# Nanobody substitutions against Rpo11

The target was DNA-directed RNA polymerase subunit Rpo11 from Thermoplasmata.

Target sequence: MEIRKIKSTSNQLELEITGEDETLLNPITRVLLRYDDVEYASIIVDHPTSDKRRLYIRMKKGSSRDPITALEEAIKEARGELEDFREQFQKNKTA

Starting nanobody, numbered sequentially like the target: QVQLVESGGGLVQVGGSLRLSCVVSGSTSLLLTMGWYRQAPGKRREMVADILLSGTAYYAGSVKGRFTISRDNAKKTSYLQMNNVKPEDTGVYYCRLDQLGDYWGQGTQVTVSS

Folding the sequences together gives this model.
């Protein structure tokens, strides 16, 4: 999966993401929207048949985090939630 | 396509030091969180360290104060400096890239001997 910056400022980030489906991106967007310092986050699909998606993040005024740092923390949190689910599933398997 | 290649593994004496490197290759313009995990025989793969693009680092409690993760963004490389190694540090060390999808290297063996 490739990531290209379209726009990057102190409070805005727009990425072009190639080779990722929106199933993996939605949990990350939901985590971002739970943060008190995030004003807006969304996945944008310009062409439904394309393998390209755009991820947009805007931080609130006065946020001390840049949007890339917020994204990286949201990815880590979303993966932690998935790993907790996998562990519970593995505990239910018989050896 | 993105590939991760670890290097720097090998045999190290207890109390010694070793530096692991991971080079990311392939077509990508932005690398997000890089990290190192390890796996001892018969155990689960465990987190050792993560480093954000900003340089903020996180460590497992078992390695805090002994290991240091760093990154060189121009070289697309992460480093794990292992100091004061212990026998429990023995295992296969995997480079990780968390790029809205999860990428792993093939691993490099670290063996701590007395």
């Amino acid at each position: 999966m490739e990531i290209r910056k379209i726009k990057s400022t102190s409070n805005q980030l727009e990425l072009e993401i190639t080779g990722e489906d929106e199933t993996l991106l939605n949990p990350i967007t939901r985590v971002l929207l739970r943060y008190d310092d995030v004003e807006y986050a969304s996945i944008i699909v310009d062409h439904p048949t394309s393998d390209k998606r755009r991820l947009y993040i805007r931080m609130k005024k006065g946020s001390s985090r840049d949007p890339i740092t917020a994204l990286e923390e949201a990815i880590k949190e979303a993966r932690g939630e998935l790993e907790d689910f996998r562990e519970q599933f593995q505990k239910n398997k018989t050896a | 396509q993105v590939q991760l290649v670890e290097s720097g593994g090998g045999l190290v004496q207890v109390g010694g030091s070793l530096r692991l490197s991971c080079v990311v290759s392939g077509s990508t313009s932005l690398l997000l969180t890089m990290g190192w995990y390890r796996q001892a025989p018969g155990k689960r793969r465990e987190m050792v360290a993560d480093i954000l693009l900003s340089g903020t680092a996180y460590y497992a409690g078992s390695v805090k104060g002994r290991f240091t993760i760093s990154r060189d963004n121009a070289k697309k490389t992460s480093y794990l400096q292992m100091n004061n190694v212990k026998p429990e540090d023995t295992g296969v060390y995997y480079c990780r890239l968390d790029q809205l999808g999860d990428y792993w290297g093939q691993g490099t063996q670290v063996t701590v001997s007395s």

All structures and changes in binding described here were predicted, not measured.

1. T33Y+L100Y. Binder Thr33 (CDR1) had hydrogen-bonded to target Glu72, and Leu100 (CDR3) had packed against target Met1, Ile3, Ile17, Leu25 and Ile75. With both tyrosines introduced, the predicted verdict was severe impairment. No reliable pose emerged. Either ring may have crowded its site, and the pair was dropped.

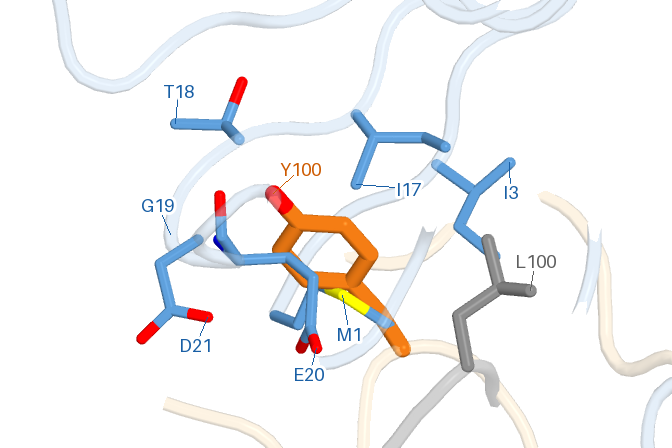
L100Y laid onto the earlier pose near target Met1, Ile3 and Ile17, with the old side chain gray, the new one orange and target residues blue. These views use one predicted model apiece and draw its polar contacts as dashes; the text counts only contacts that most of the models share.

2. L32Q+L100S. Binder Leu32 (CDR1) had rested on target Ile3 and Glu72, and Leu100 in its hydrophobic pocket. Relative to the starting design, predicted binding deteriorated sharply. The mutant could not be placed with confidence, plausibly because polar side chains replaced two nonpolar anchors at once.

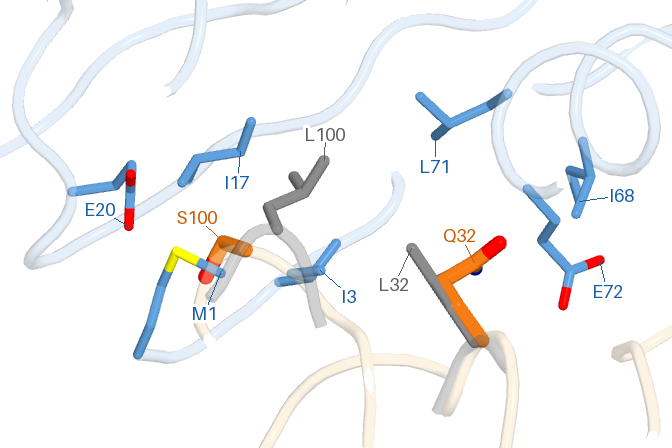
L32Q+L100S laid onto the earlier pose near target Ile3, Ile17 and Glu72.

3. A57E. Binder Ala57 (CDR2) had no stable contact with the target. The computed verdict on this substitution was neutral. Glutamate found no steady partner either, so the position probably lay outside the interface. Alanine stayed.

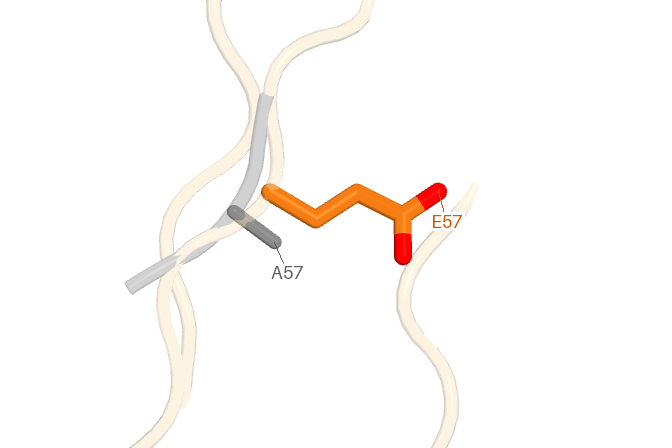
A57E, with no target residue near enough to draw.

4. L32S+L52F. Binder Leu32 had touched target Ile3 and Glu72, and Leu52 (CDR2) had leaned on Glu72. When assessed, the mutant was predicted to underperform the starting design by a wide margin. It had no dependable pose. Lost packing at 32, added bulk at 52, or both could have been responsible.

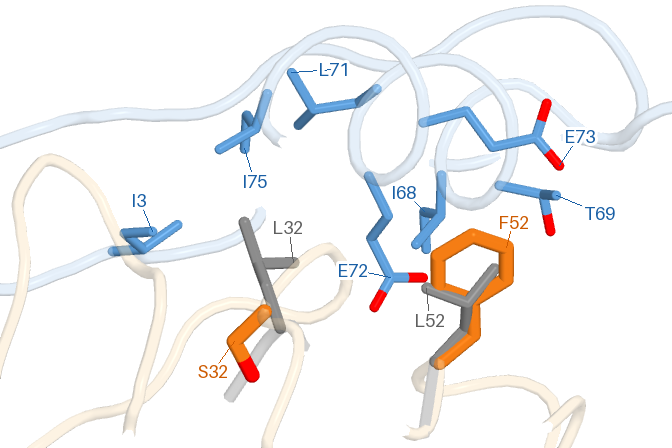
L32S+L52F laid onto the earlier pose near target Ile3, Leu71 and Glu72.

5. L53Y. Binder Leu53 (CDR2) had packed on target Ile68 and hydrogen-bonded through its backbone to Glu72. The substitution was predicted to be affinity-enhancing and was kept. Tyrosine preserved both contacts. Nearby, binder Leu30 reached target Leu15 and binder Leu32 reached target Leu71, although the salt bridge from binder Asp50 to target Lys76 disappeared. The broad ring may have seated CDR1 more snugly.

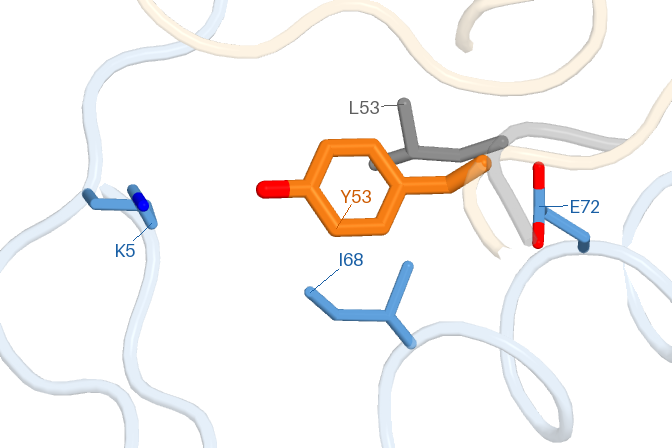
L53Y beside target Lys5, Ile68 and Glu72.

6. L32F+L52F. Binder Leu32 had contacted target Ile3, Leu71 and Glu72, and Leu52 only Glu72. In the prediction, this mutant looked like a step backward from the best design so far. Phe32 added target Ile75 and Phe52 added Thr69 and Glu73, but binder Ser29 and Leu30 lost their backbone hydrogen bonds to target Ile3. The extra bulk probably pried CDR1 off that strand.

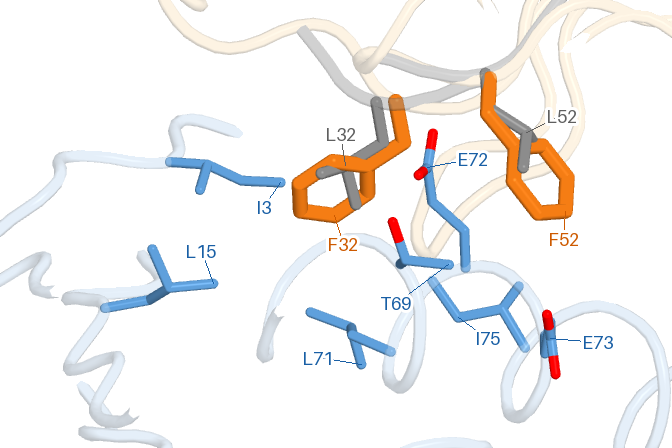
L32F+L52F among target Ile3, Thr69, Glu72 and Ile75.

7. S29Q+L30I. Both CDR1 residues had paired backbone to backbone with target Ile3. The Ser29 side chain had also hydrogen-bonded to the backbone of target Ile3 and Lys5, while Leu30 had packed on those two and Leu15. With the pair introduced, the predicted verdict was improvement, and both were carried forward. The backbone pairing survived. Gln29 kept the bond to Lys5 and lay against target Arg4, while Ile30 let go of Leu15. The added packing or isoleucine's preference for extended backbones may have helped.

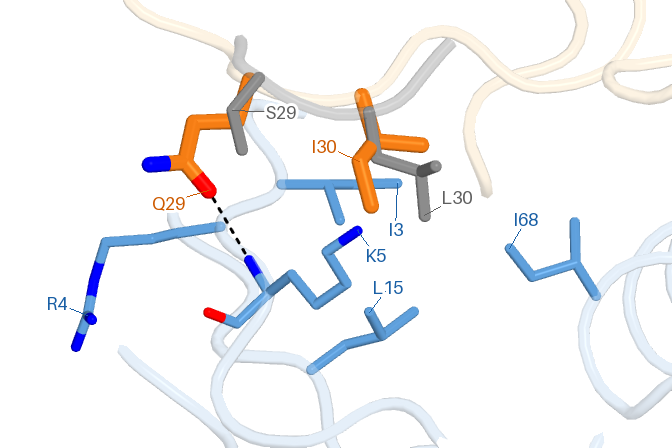
S29Q+L30I alongside target Ile3, Arg4 and Lys5.

8. D98L+G101A. In CDR3, Asp98 had formed a salt bridge with target Arg79, which Gly101 only grazed. Relative to the best design so far, modelled binding improved, and both substitutions were retained. Leu98 packed on target Ile75, Lys76 and Arg79, Ala101 brushed target Met1, Glu20 and Leu24, and binder Leu100 slipped off target Ile3. Covering the nonpolar parts of these helix side chains may have been worth more than the salt bridge, though alanine could also have steadied the loop.

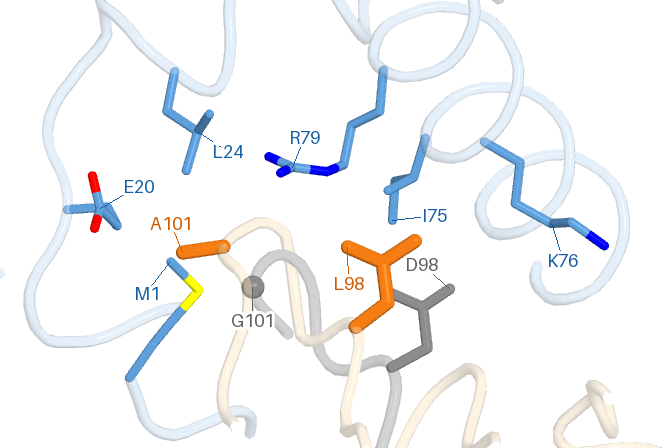
D98L+G101A near target Leu24, Ile75, Lys76 and Arg79.

9. Q99L. Binder Gln99 (CDR3) had packed on target Ile3. The predicted verdict here was strongly unfavorable. Leucine touched both Ile3 and target Met1, but the bridge from binder Asp50 to target Lys76, which had re-formed in the best design so far, was lost. These contacts did not explain so large a drop.

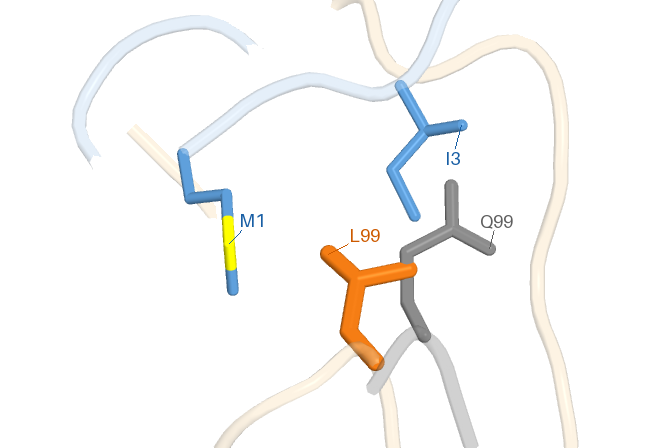
Q99L next to target Met1 and Ile3.

10. L100N. Binder Leu100 had sat among target Met1, Ile17, Leu25 and Ile75. On assessment, the mutant was predicted to fall far short of the best design so far. Asparagine hydrogen-bonded to target Glu20 and the Met1 backbone but abandoned the other three residues. Binder Gln99 also lost target Ile3, and the Asp50 bridge broke. Polar bonds at the rim apparently could not make up for an emptied hydrophobic pocket.

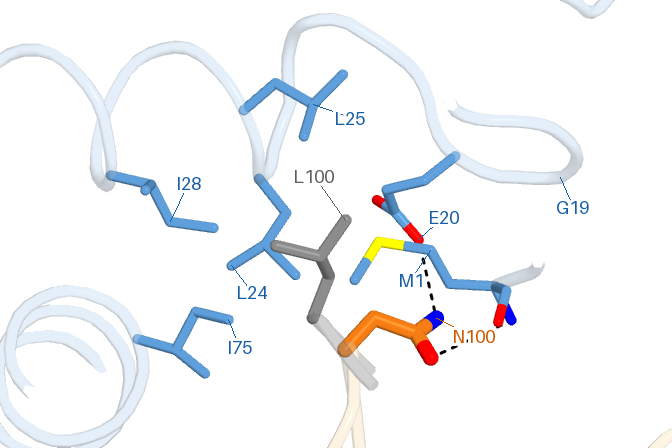
L100N near target Met1, Glu20, Leu25 and Ile75.

11. Q29D+L100F. Binder Gln29 had lain along target Ile3, Arg4 and Lys5, and Leu100 in the same pocket as before. The pair was predicted to be roughly affinity-neutral and was not kept. Asp29 matched glutamine's contacts, and Phe100 additionally reached target Ile3, Ile28, Leu55 and Leu71. However, binder Ser27 lost its hydrogen bond to target Glu2, and Ile30 its backbone bond to Ile3. A fuller pocket may have been offset by a looser CDR1.

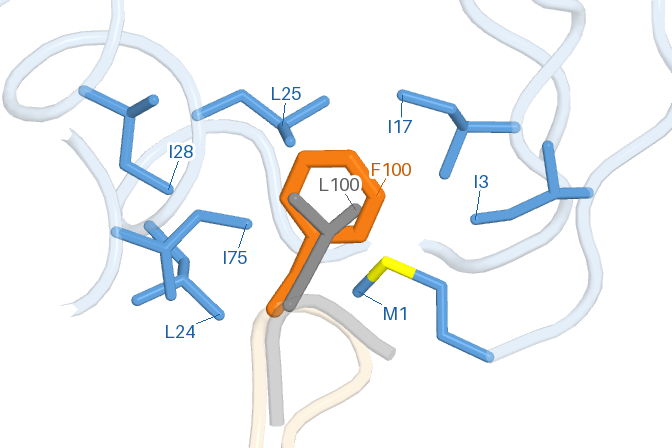
L100F among target Ile3, Ile17, Leu25, Ile28 and Ile75.

12. Y53L+A101G. Binder Tyr53 had contacted target Ile68 and Glu72, and Ala101 had skimmed target Met1, Glu20 and Leu24. This double reversion looked like a step backward for predicted binding. Leu53 made the same contacts as tyrosine, Gly101 barely reached target Met1 and Arg79, and binder Arg96 came close to the like-charged target Lys76. The result agreed with mutant 5 on tyrosine but left alanine's share unresolved.

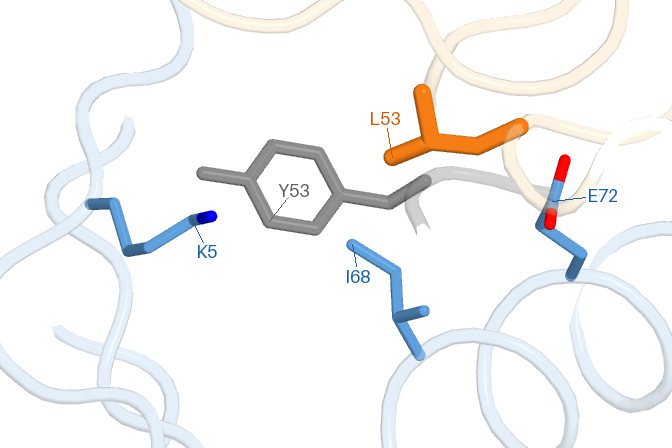
Y53L beside target Lys5, Ile68 and Glu72.

13. Y53E+A101P. Binder Tyr53 had lain on target Ile68 and Glu72, and Ala101 at the pocket's edge. With these introduced, the computed verdict was heavy impairment. Glu53 held the same contacts and Pro101 stayed peripheral, but binder Leu98 lost target Arg79, and Leu100 lost target Ile17 and Leu25. Proline may have distorted CDR3, and a negative charge beside Glu72 may have added to the cost.

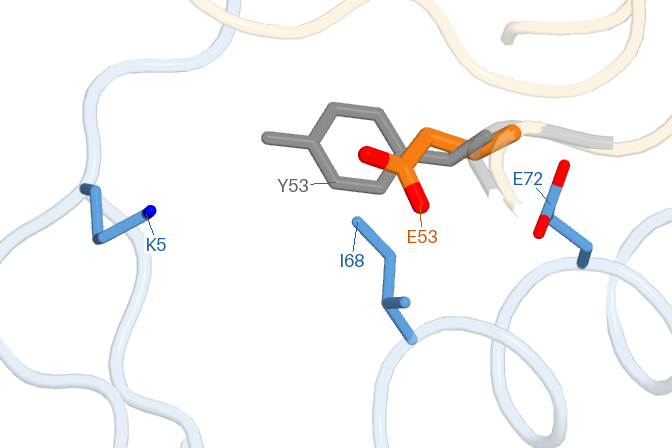
Y53E beside target Lys5, Ile68 and Glu72.

14. T28S+T33D. Binder Thr28 (CDR1) had packed on target Glu2 and hydrogen-bonded to the Ile3 backbone, while Thr33 had bonded to target Glu72 through both backbone and side chain. Against the best design so far, predicted binding deteriorated greatly. No trustworthy pose was found. Repulsion between Asp33 and Glu72 was a likely cause, although the serine was not tested separately.

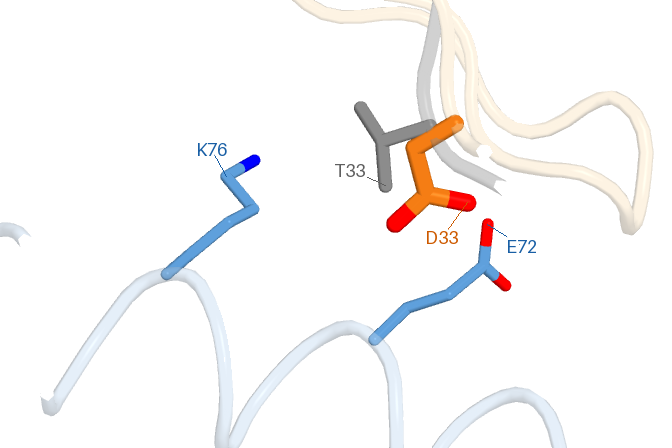
T33D laid onto the earlier pose near target Glu72 and Lys76.

15. L100F+D102E. Binder Leu100 had touched target Met1, Ile17, Leu25 and Ile75, and Asp102 (CDR3) had packed and formed a salt bridge with target Arg79. The modelled verdict was favorable, and both substitutions were kept. Phe100 again extended to target Ile3, Ile28, Leu55 and Leu71, this time with no loss of CDR1 bonds, and Glu102 maintained the Arg79 contacts. Better pocket filling was a plausible reason, but the longer acid may have contributed.

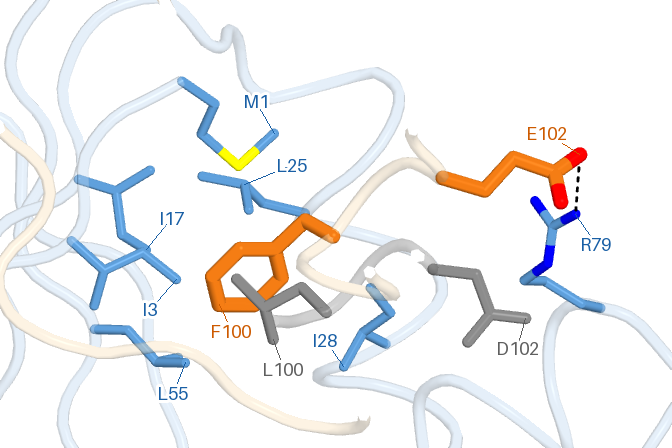
L100F+D102E with target Ile3, Ile17, Ile28, Leu55 and Arg79.

16. Y53K. Binder Tyr53 had covered target Ile68, with its backbone bonded to Glu72. Once assessed, the mutant was predicted to trail the best design so far badly. The pose shifted, lysine scarcely reached Glu72, and binder Thr33 lost its packing on target Lys76. Despite the nearby acid, the site seemed to need a broad, uncharged side chain.

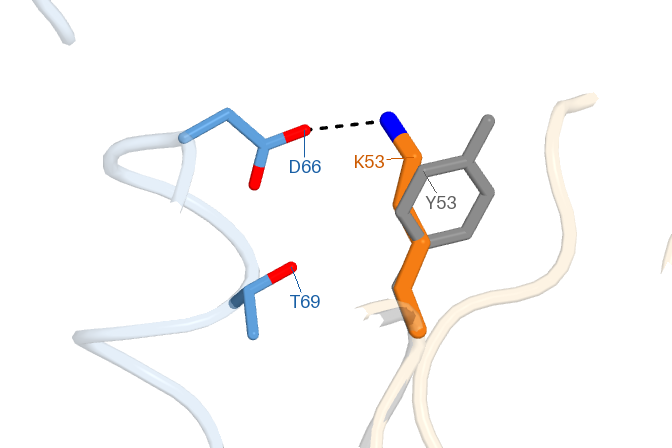
Y53K near target Asp66 and Thr69, with the old binder laid onto the new pose.

17. L32V+L52I. Binder Leu32 had packed on target Ile3, Ile68, Leu71 and Glu72, and Leu52 on Glu72. The pair was predicted to be strongly affinity-reducing. No convincing pose remained. Both replacements were hydrophobic but branched close to the backbone, which suggested that shape and reach mattered at one or both positions.

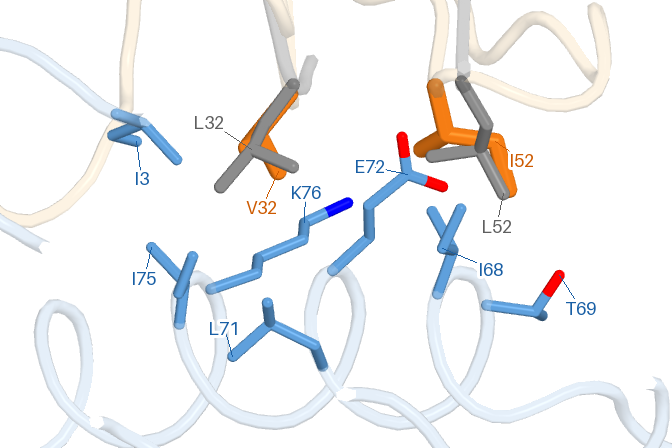
L32V+L52I laid onto the earlier pose near target Ile3, Ile68, Leu71 and Glu72.

The best design overall was mutant 15, which carried S29Q+L30I+L53Y+D98L+L100F+G101A+D102E. It had a confidently modelled interface and was predicted to bind far better than the starting nanobody.

Final sequence: QVQLVESGGGLVQVGGSLRLSCVVSGSTQILLTMGWYRQAPGKRREMVADILYSGTAYYAGSVKGRFTISRDNAKKTSYLQMNNVKPEDTGVYYCRLLQFAEYWGQGTQVTVSS

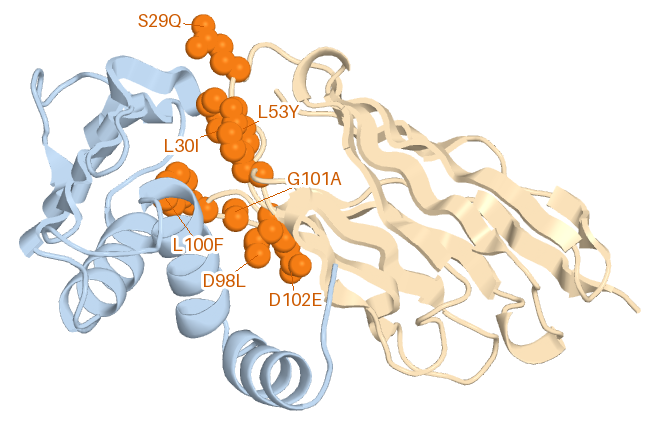
The final complex, with the target pale blue, the binder pale orange and side chains that differ from the start as orange spheres.

The predictions favored a binder that filled the hydrophobic pocket between the target's strands and helices, lined by Ile3, Ile17, Leu25, Ile28, Leu55, Leu71 and Ile75. Binder position 100 did this with leucine or, more fully, phenylalanine, and every mutant with a polar group there, tyrosine included, fared far worse. They also favored backbone pairing of binder Gln29 and Ile30 with target Ile3, so extra packing that cost those bonds was best avoided.

Along the target helix from Ile68 to Arg79, the preferred binder residues were leucine at 32 and 52, threonine at 33 to hydrogen-bond with Glu72, and tyrosine at 53 over Ile68. Leucine at 98 and glutamate at 102 gave target Arg79 both nonpolar cover and a counter-charge. Apart from Tyr53, these choices rested on paired substitutions. The predictions argued against leucine in place of Gln99 and lysine at 53 and, less directly, against acids at 33 or 53, proline at 101, and smaller or bulkier side chains at 32.